A tryptophan on a helix of Lawsonella mycothiol acetyltransferase is the landmark of our site, which also offers small hydrophobic side chains and scattered charges. Every structure and binding effect here comes from computation, and none has been measured at the bench.

Our target is: MPELHCEIDFPAQLRAQAELVCAAALSHDGVEPLSEQAAALIWADSSDTLLHAWVADDGRLVGYGNVDARRIPTIECGVHPTARNQGWGEKLLRALLAAALRIGPSDTTTSTASTDGDESLDQRLMVWSHGDLRAARHLAERLNLERSRELLRMSCPTDSLIVNLPDLAPGIEILTLAEADARFGQDTMDAEMLHVNNAAFSWHPEQSGWTVDDILSHRQEPWFAPEECFVALVTDDTAHHRAQPQVAGFVWTKLHGVAEDTPVGAAGELYLVGVDPEIQGKRIGTVLTSLALRRLSARGVPELILYVEGDNAAALKVYERNGFTVARCDVAYRCDTDYSTLISAR

Our starting minibinder, 94 residues long, is: MSRESQEYIREFFRYVRERIRPVARQDERFRRAFERLDDLWDRTRGRPSEEFQRLWDEFEEAYQDFMERMYRQGNRRSVLELFFGLFSSPFRRR

Predicted complex (target, then binder):
């Protein structure tokens, strides 16, 4: 009889099996049950901000999920295709939800629910459903989870790309990030990109509130190449020297699947586009996006991809004009703050 | 071998086998364990046996050891990205 476990420590001998569950689910469904971030946690050292849940049947893993509570507790999980439709998905998710509510930050200073309906309340957790699969929708309905976000992956075959580069507005100069780093220093450019990011994404649950450490950690990723990133600078008409740059926007790109037998990569991603909201009306985002897409296309990747929030209709229309179509939808669910009835039903 | 275990293993050979092959080439012990299992599967047309169970256990152990070494060497790629050369969503969130 299969058994459900929920522990801070994930047995080392089960780690490979957890990844095999994910690979089987990916192959069967066409979409991974765990994001790259959540899958990496299979191998992480134990931590009081990380919880694992799994289902074992005769010593064989048939379900796995985790809670990442370093910020808003985030749940991702999956069940092996051969063990589905036996109630294990619901049991696994209920255990993860209960764990997330116990681990979640109890910081009363972050709770602003002191006035009636006046302030937005942060949800206490987030559950990702990659691919918006029907079984996951039905499970979310049974557990009264509320659909809160749609994150769309869009793709475009490179040979179908349509790019119309608009004229650059007066007073705007485009550099690669490598050129800008050389002229102004990396610390200065990181601070400017951080400012633009936090201003552009102040509303975003994961992208807002970055610190310089977020910039630095991205710069250290093997895929991060400053020569493949662009920044838009506001030029100072009254100065002949470079006293202080002002970044109007930036774009980062990421190559996927670079290997010895695939040296150009399998896909190019428009990874992050930030435009200072105080510098609107100059088509900065369109120029940066067009340059990045042309750069990736010139590299010769067969496919271009990006992620965009499903409620960002303006961005969707822009990318559709570039030849992108929606390839996948990932849904985030949250639960209301009064979850005691769900926990007691466990 | 139980009926549930046989179905689990059949799903591996249906959906995962070809994705594992290039990954296994990266480590000699892992490659040999996979190749022995792979050959037995083909020769027996997936018929269960104690020999198959033993080779499956050796394969899992070799895969476990390989992935632990990659993780300790600072390789932070997920198995999914390593298998398919594809990324998964969403982006890293600290």
């Amino acid at each position: 009889m299969p058994e459900l476990h929920c522990e801070i420590d994930f047995p080392a001998q089960l780690r490979a099996q957890a990844e095999l569950v994910c690979a089987a689910a990916l192959s069967h469904d066409g979409v991974e049950p765990l994001s790259e971030q959540a899958a990496a946690l299979i191998w992480a050292d134990s931590s009081d901000t990380l919880l694992h849940a799994w289902v074992a049947d005769d010593g064989r893993l048939v379900g796995y999920g985790n809670v990442d509570a370093r910020r808003i507790p985030t749940i991702e999980c999956g069940v092996h295709p051969t063990a589905r439709n036996q109630g294990w998905g619901e049991k696994l998710l209920r255990a993860l939800l209960a764990a997330a509510l116990r681990i979640g930050p109890s910081d009363t200073t972050t709770s602003t629910a002191s006035t009636d309906g006046d302030e937005s309340l942060d949800q206490r957790l987030m559950v990702w459903s990659h691919g918006d699969l029907r079984a996951a929708r039905h499970l979310a309905e049974r557990l009264n989870l509320e659909r809160s976000r749609e994150l769309l992956r869009m793709s475009c075959p490179t040979d179908s790309l349509i790019v119309n580069l608009p004229d650059l507005a007066p007073g705007i100069e485009i550099l690669t990030l490598a050129e800008a780093d050389a002229r102004f220093g990396q610390d200065t450019m990181d601070a400017e990109m951080l400012h633009v990011n936090n201003a552009a994404f102040s509303w975003h649950p994961e992208q807002s509130g970055w610190t310089v450490d977020d910039i630095l950690s991205h710069r250290q990723e093997p895929w991060f190449a400053p020569e493949e990133c662009f920044v838009a600078l506001v030029t100072d008409d009254t100065a002949h020297h470079r006293a202080q740059p002002q970044v109007a926007g930036f774009v980062w790109t990421k190559l996927h699947g670079v290997a010895e037998d695939t040296p150009v990569g399998a896909a190019g991603e428009l990874y992050l586009v930030g435009v200072d909201p105080e510098i609107q009306g100059k088509r900065i985002g369109t120029v940066l996006t067009s340059l990045a897409l042309r750069r990736l296309s010139a590299r010769g990747v067969p496919e271009l991809i990006l992620y965009v929030e499903g409620d960002n209709a303006a961005a969707l229309k822009v990318y559709e004009r570039n030849g992108f179509t929606v390839a996948r939808c990932d849904v985030a669910y949250r639960c209301d703050t009064d979850y005691s009835t769900l926990i007691s039903a466990r | 071998m139980s009926r549930e275990s046989q179905e689990y293993i059949r799903e591996f050979f249906r959906y995962v086998r070809e994705r594992i092959r290039p990954v296994a080439r990266q480590d000699e012990r892992f490659r040999r364990a996979f190749e022995r299992l792979d050959d037995l599967w083909d020769r027996t047309r997936g018929r269960p046996s104690e020999e198959f169970q033993r080779l499956w256990d050796e394969f899992e152990e070799a895969y476990q050891d390989f992935m632990e070494r990659m993780y300790r060497q600072g390789n932070r790629r997920s198995v999914l990205e390593l298998f398919f050369g594809l990324f998964s969503s969403p982006f890293r969130r600290r």

That tryptophan, Trp43, meets the binder's third helix. The binder's first helix lies against target Leu20, Ala23, Ala24 and His80, while its fourth reaches target Leu26 and leads into a tail. Each round makes one mutation in the best design so far.

## Round 1: Phe12

What does F12M do for binding? It is predicted to improve it. In the first helix, phenylalanine touches only target Leu20, whereas methionine also reaches Val21 and His80. A flexible chain probably fits this recess better than a rigid ring. We carry F12M forward.

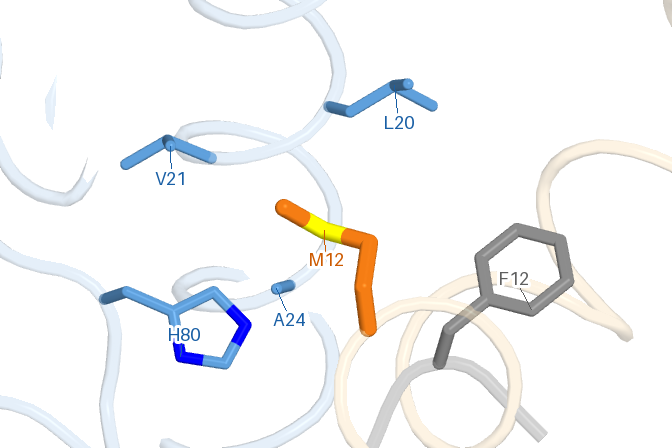
F12M is shown with the old side chain gray, the new one orange, and target Leu20, Val21, Ala24 and His80 blue. In every panel, a dashed line is a polar contact in that particular model; the description keeps to bonds found in a majority of the models.

## Round 2: Phe87

Is F87Y predicted to improve on the best design so far? No, the two are roughly equal. This tail residue trades target Glu32, Ser35, Glu36 and a backbone hydrogen bond to Tyr307 for contact with Arg153 and Ile305. The exchange seems even, and Phe87 stays.

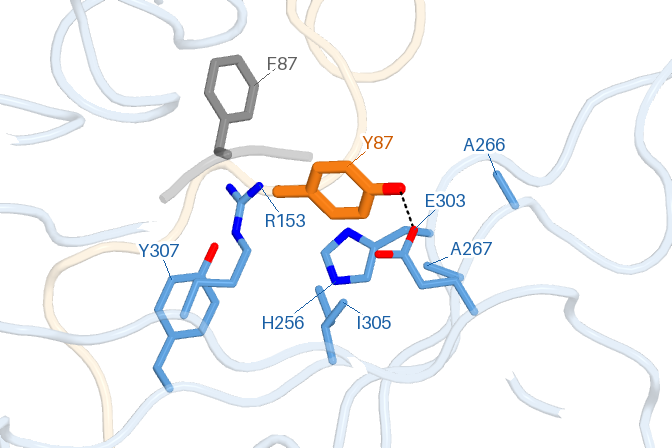
F87Y is shown with target Arg153, Ile305 and Tyr307.

## Round 3: Arg92

Does R92N weaken binding? No, predicted binding looks unaffected. The tail's arginine has no consistent partner, while asparagine rests against target Gln37. Losses elsewhere, including binder Leu86's backbone hydrogen bond to target Arg153, may offset that. We keep Arg92.

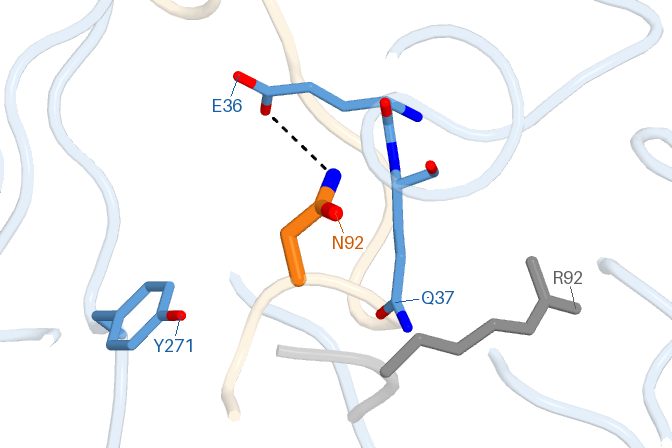
R92N is shown near target Glu36, Gln37 and Tyr271, with the old binder laid onto the new pose.

## Round 4: Tyr8

What happens to affinity when we introduce Y8G? Predicted affinity falls. From the first helix, tyrosine leans on target Arg60 and hydrogen-bonds to the backbone of Leu61. Glycine merely grazes target His80, and the binder shifts, suggesting a lost anchor. Tyr8 stays.

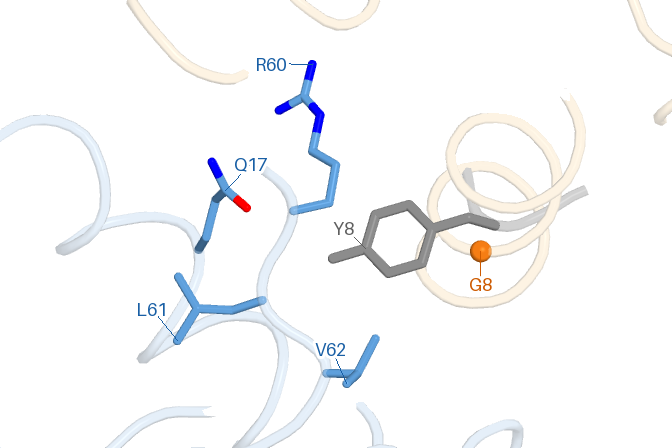
Y8G is shown with target Gln17, Arg60, Leu61 and Val62.

## Round 5: Arg76

Should we expect R76Y to bind worse than the best design so far? No, it is predicted to bind better. Arginine in the fourth helix finds no lasting contact, but tyrosine settles against target Ala40. Covering that small nonpolar side chain plausibly helps, as may binder Tyr8's new contact with target Val62. We carry R76Y forward.

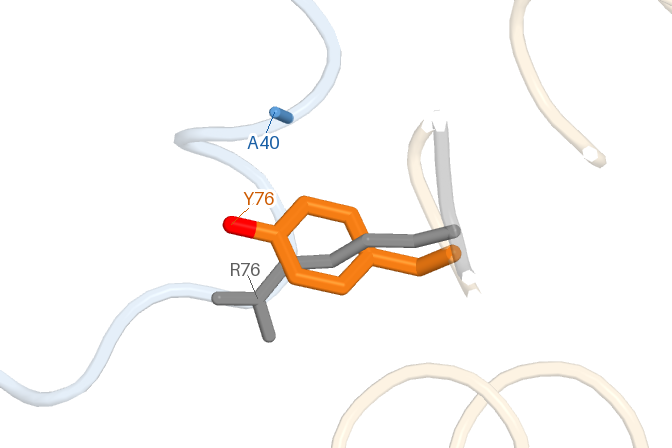
R76Y is shown beside target Ala40.

## Round 6: Tyr8

And Y8N, what does it do for binding? It is predicted to impair it. Tyrosine's contacts with target Arg60, Leu61, Val62 and His80 give way to a faint brush with Asp57 and Thr82. Asparagine can form hydrogen bonds but, like glycine, seems to lack the necessary reach and surface. We keep Tyr8.

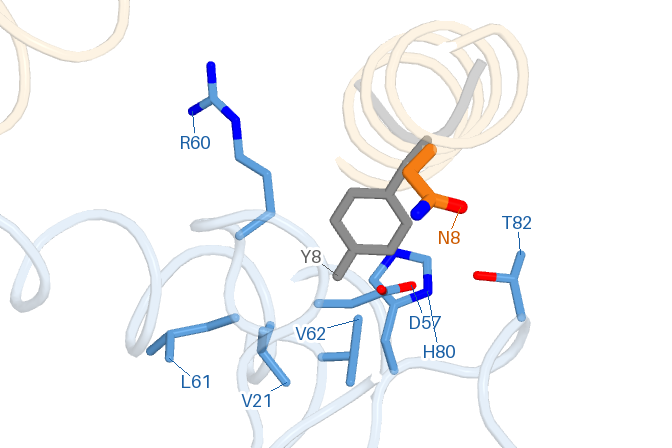
Y8N is shown with target Asp57, Arg60, Leu61, Val62 and His80.

## Round 7: Phe87

Would F87K be an improvement? No, the prediction is roughly level. Phenylalanine, now lying against target Arg153, becomes a lysine that touches target Glu36 and forms a salt bridge with Glu32. An exposed charge pair often gains little over contact with water, which may apply here. Phe87 stays.

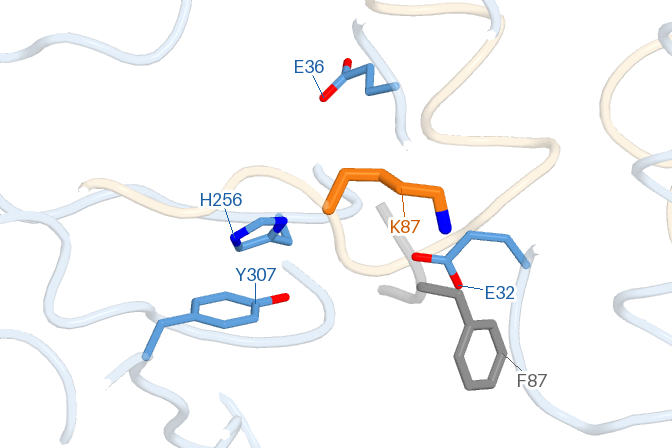
F87K is shown near target Glu32 and Glu36, with the old binder laid onto the new pose.

## Round 8: Gln53

Does Q53Y weaken binding? No, computed binding looks unchanged. This third-helix glutamine only skims target Arg60, and tyrosine finds no regular partner. The position appears too peripheral for a ring to help, so we keep Gln53.

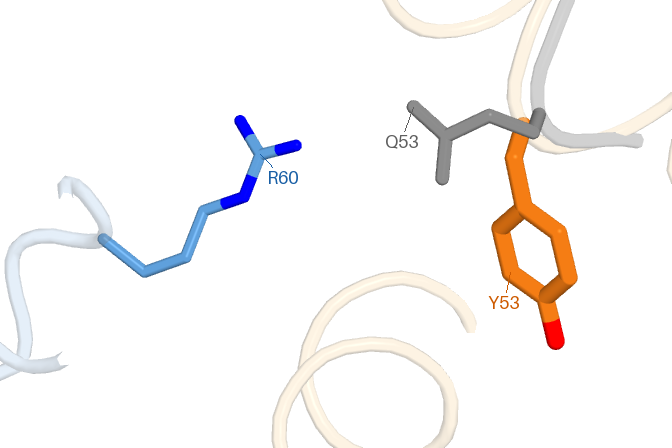
Q53Y is shown beside target Arg60.

## Round 9: Met12

Where does affinity go with M12Y? It is predicted to fall sharply. Tyrosine retains target Leu20 and His80 and hydrogen-bonds to Gln17's backbone, but loses Val21. Binder Arg19 and Tyr63 also lose hydrogen bonds to target Ser27 and Glu19, respectively. The ring probably fits poorly enough to disturb the wider interface. Met12 stays.

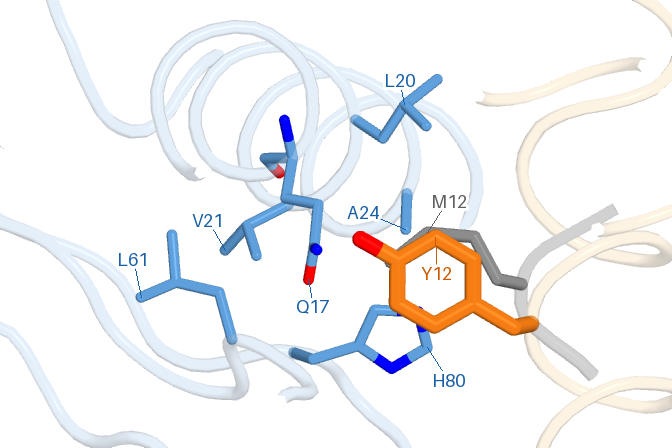
M12Y is shown with target Gln17, Leu20, Val21 and His80.

## Round 10: Leu86

Should L86Y bind worse than the best design so far? No, we expect about the same. Both tail residues touch target His256 and Ala267, although tyrosine gives up a backbone hydrogen bond to Arg153. The larger side chain finds no new partner, and Leu86 stays.

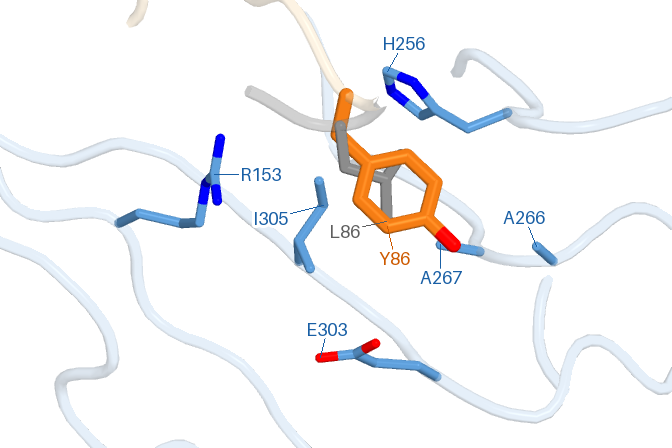
L86Y is shown with target Arg153, His256 and Ala267.

## Round 11: Met12

What about M12W and binding? The prediction is a severe impairment. Tryptophan reaches target Gln17 and Leu61 and hydrogen-bonds to His80, but abandons methionine's hydrophobic partners, Leu20 and Val21. Phenylalanine, tyrosine and tryptophan all trail methionine, suggesting that this recess suits a slim, flexible chain. We keep Met12.

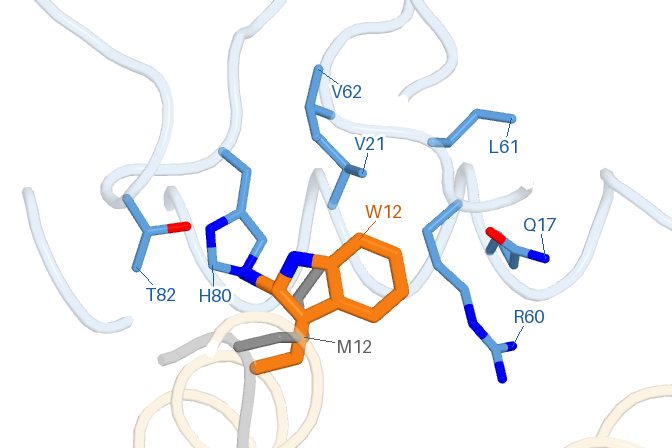
M12W is shown with target Gln17, Val21, Leu61 and His80.

## Round 12: Arg92

With binder Tyr76 now in place, is R92N predicted to be an improvement? No, it is again roughly equal. Here arginine touches target Gln37, while asparagine hydrogen-bonds to target Tyr271. Such changeable partners suggest a loosely placed tail. Arg92 stays.

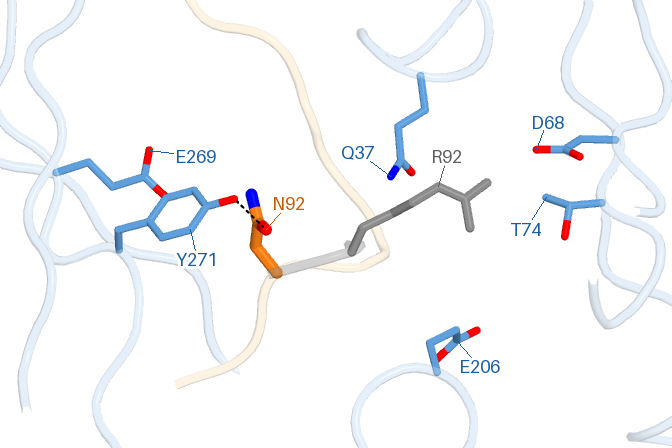
R92N is shown with target Gln37, Glu269 and Tyr271.

## Round 13: Arg93

Does R93I weaken binding? No, modelled binding looks unaffected. This tail arginine touches target Tyr271 and forms a salt bridge with Glu269, but sits near the positive Lys254. Isoleucine meets target His204 instead. Losing an attraction and a repulsion together may cancel out. We keep Arg93.

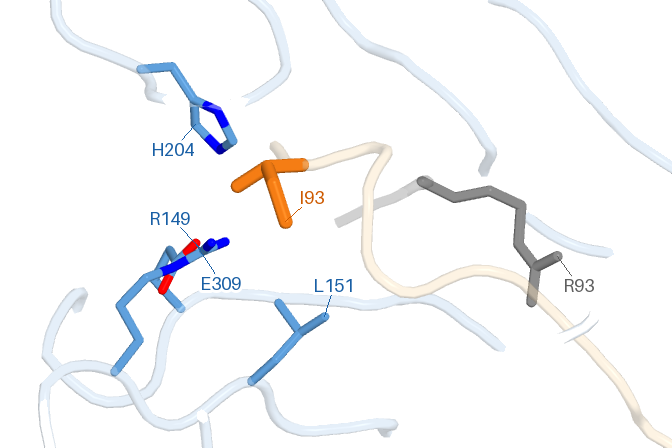
R93I is shown near target Leu151 and His204, with the old binder laid onto the new pose.

## Round 14: Arg93

What happens to affinity with R93H? Predicted affinity holds steady. Histidine replaces arginine's contacts with hydrogen bonds to target Arg149 and His204 and packing against Leu151. Three quite different side chains fare alike, so this position probably contributes little. Arg93 stays.

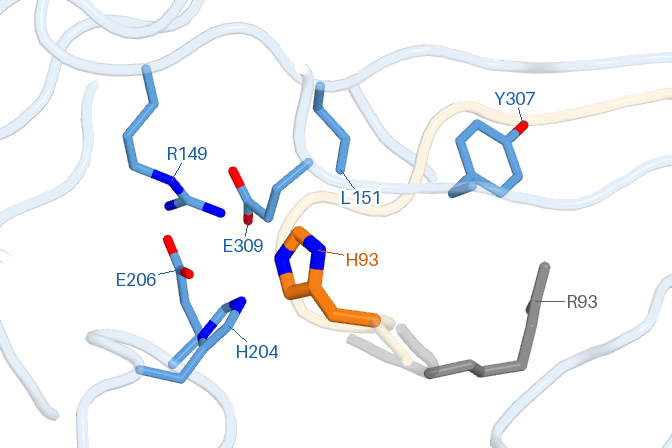
R93H is shown near target Arg149, Leu151 and His204, with the old binder laid onto the new pose.

## Round 15: Gln64

Would you expect Q64G to bind worse than the best design so far? It is predicted to bind better. In the third helix, glutamine hydrogen-bonds to the target backbone at Ala12 and Ala16 and touches Trp43. Glycine hardly meets the target, but the binder shifts: its Tyr8 and Tyr76 gain hydrogen bonds to target Gln17 and Glu19, respectively, and its Tyr71 reaches target Ala40. Removing the side chain may let the helices seat better. We carry Q64G forward.

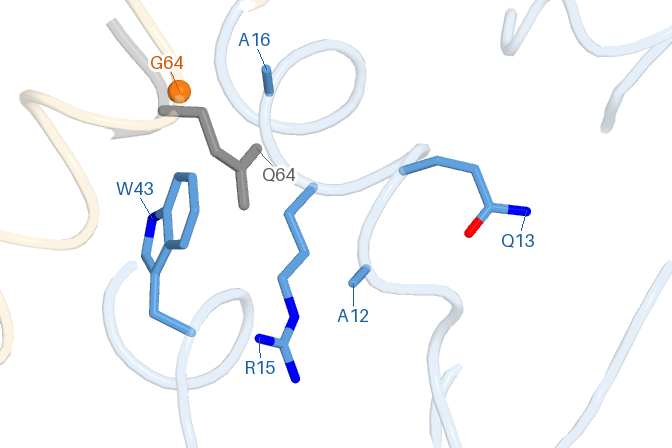
Q64G is shown with target Ala12, Ala16 and Trp43.

## Round 16: Tyr63

What does Y63F do for binding? It is predicted to improve it. Both third-helix rings lie against target Ala16, Glu19 and Leu20, and binder Met67 gains contact with target Glu19. Tyrosine's starting hydrogen bond to that glutamate is already gone, so phenylalanine may avoid the cost of burying an unpaired hydroxyl. We carry Y63F forward.

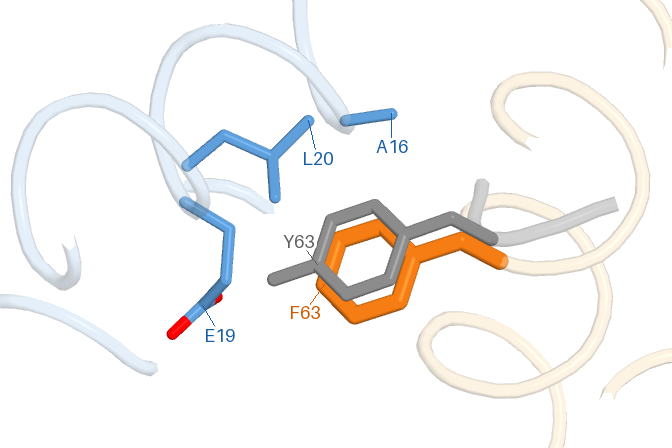
Y63F is shown with target Ala16, Glu19 and Leu20.

## Round 17: Tyr15

Is Y15I predicted to be an improvement? No, it comes out roughly equal. In the first helix, isoleucine keeps target Ala24 but loses tyrosine's contacts with Ser27, His28, His80 and Pro81. The contacts do not explain why this costs so little. Tyr15 stays.

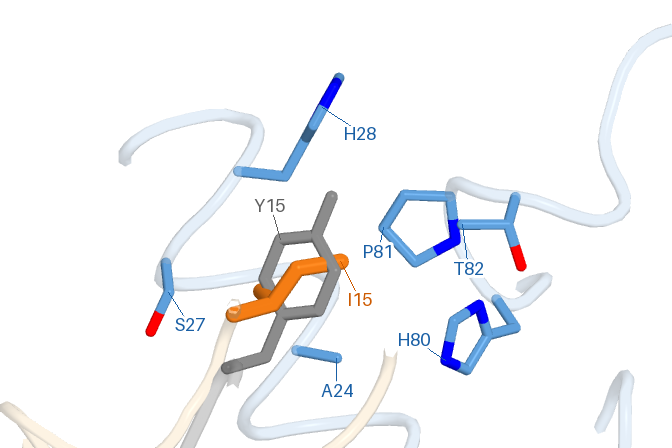
Y15I is shown with target Ala24, Ser27, His28, His80 and Pro81.

## What does this target want?

The best design overall combines F12M, R76Y, Q64G and Y63F. It is predicted to bind far better than the start, with a confidently modelled interface.

Its sequence is: MSRESQEYIREMFRYVRERIRPVARQDERFRRAFERLDDLWDRTRGRPSEEFQRLWDEFEEAFGDFMERMYRQGNYRSVLELFFGLFSSPFRRR

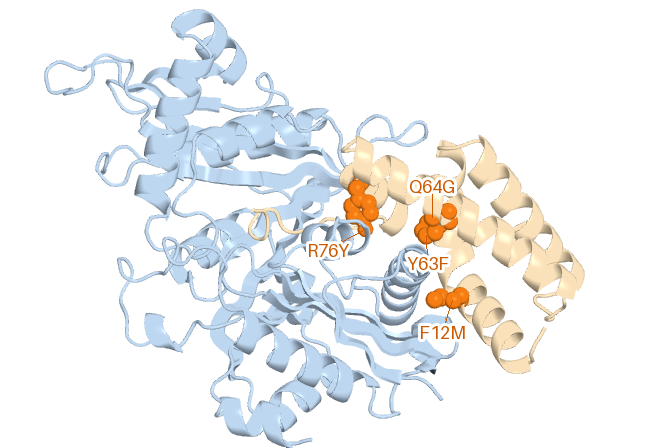
The whole final complex shows the target in pale blue and the binder in pale orange, with side chains that differ from the start as orange spheres.

On the binder's first helix, the predictions favor tyrosine at position 8, long enough to reach the backbone of target Leu61, and flexible methionine at 12, against target Leu20, Val21 and His80. On the third, they favor a ring without a hydroxyl at 63 and glycine at 64, facing target Ala16. On the fourth, they favor tyrosine at 76, which ends up covering target Ala39, Ala40 and Trp43 and hydrogen-bonding to Glu19.

What should we avoid? The predictions argue against shrinking binder position 8 to glycine or asparagine, and against aromatic rings at 12, especially tyrosine and tryptophan. They are indifferent to the mutations tried at binder positions 15 and 53 and in the tail, where even new hydrogen bonds and a salt bridge bring no gain. Above all, they appear to favor a close fit between the binder's helices and the target surface around Leu20 and Trp43.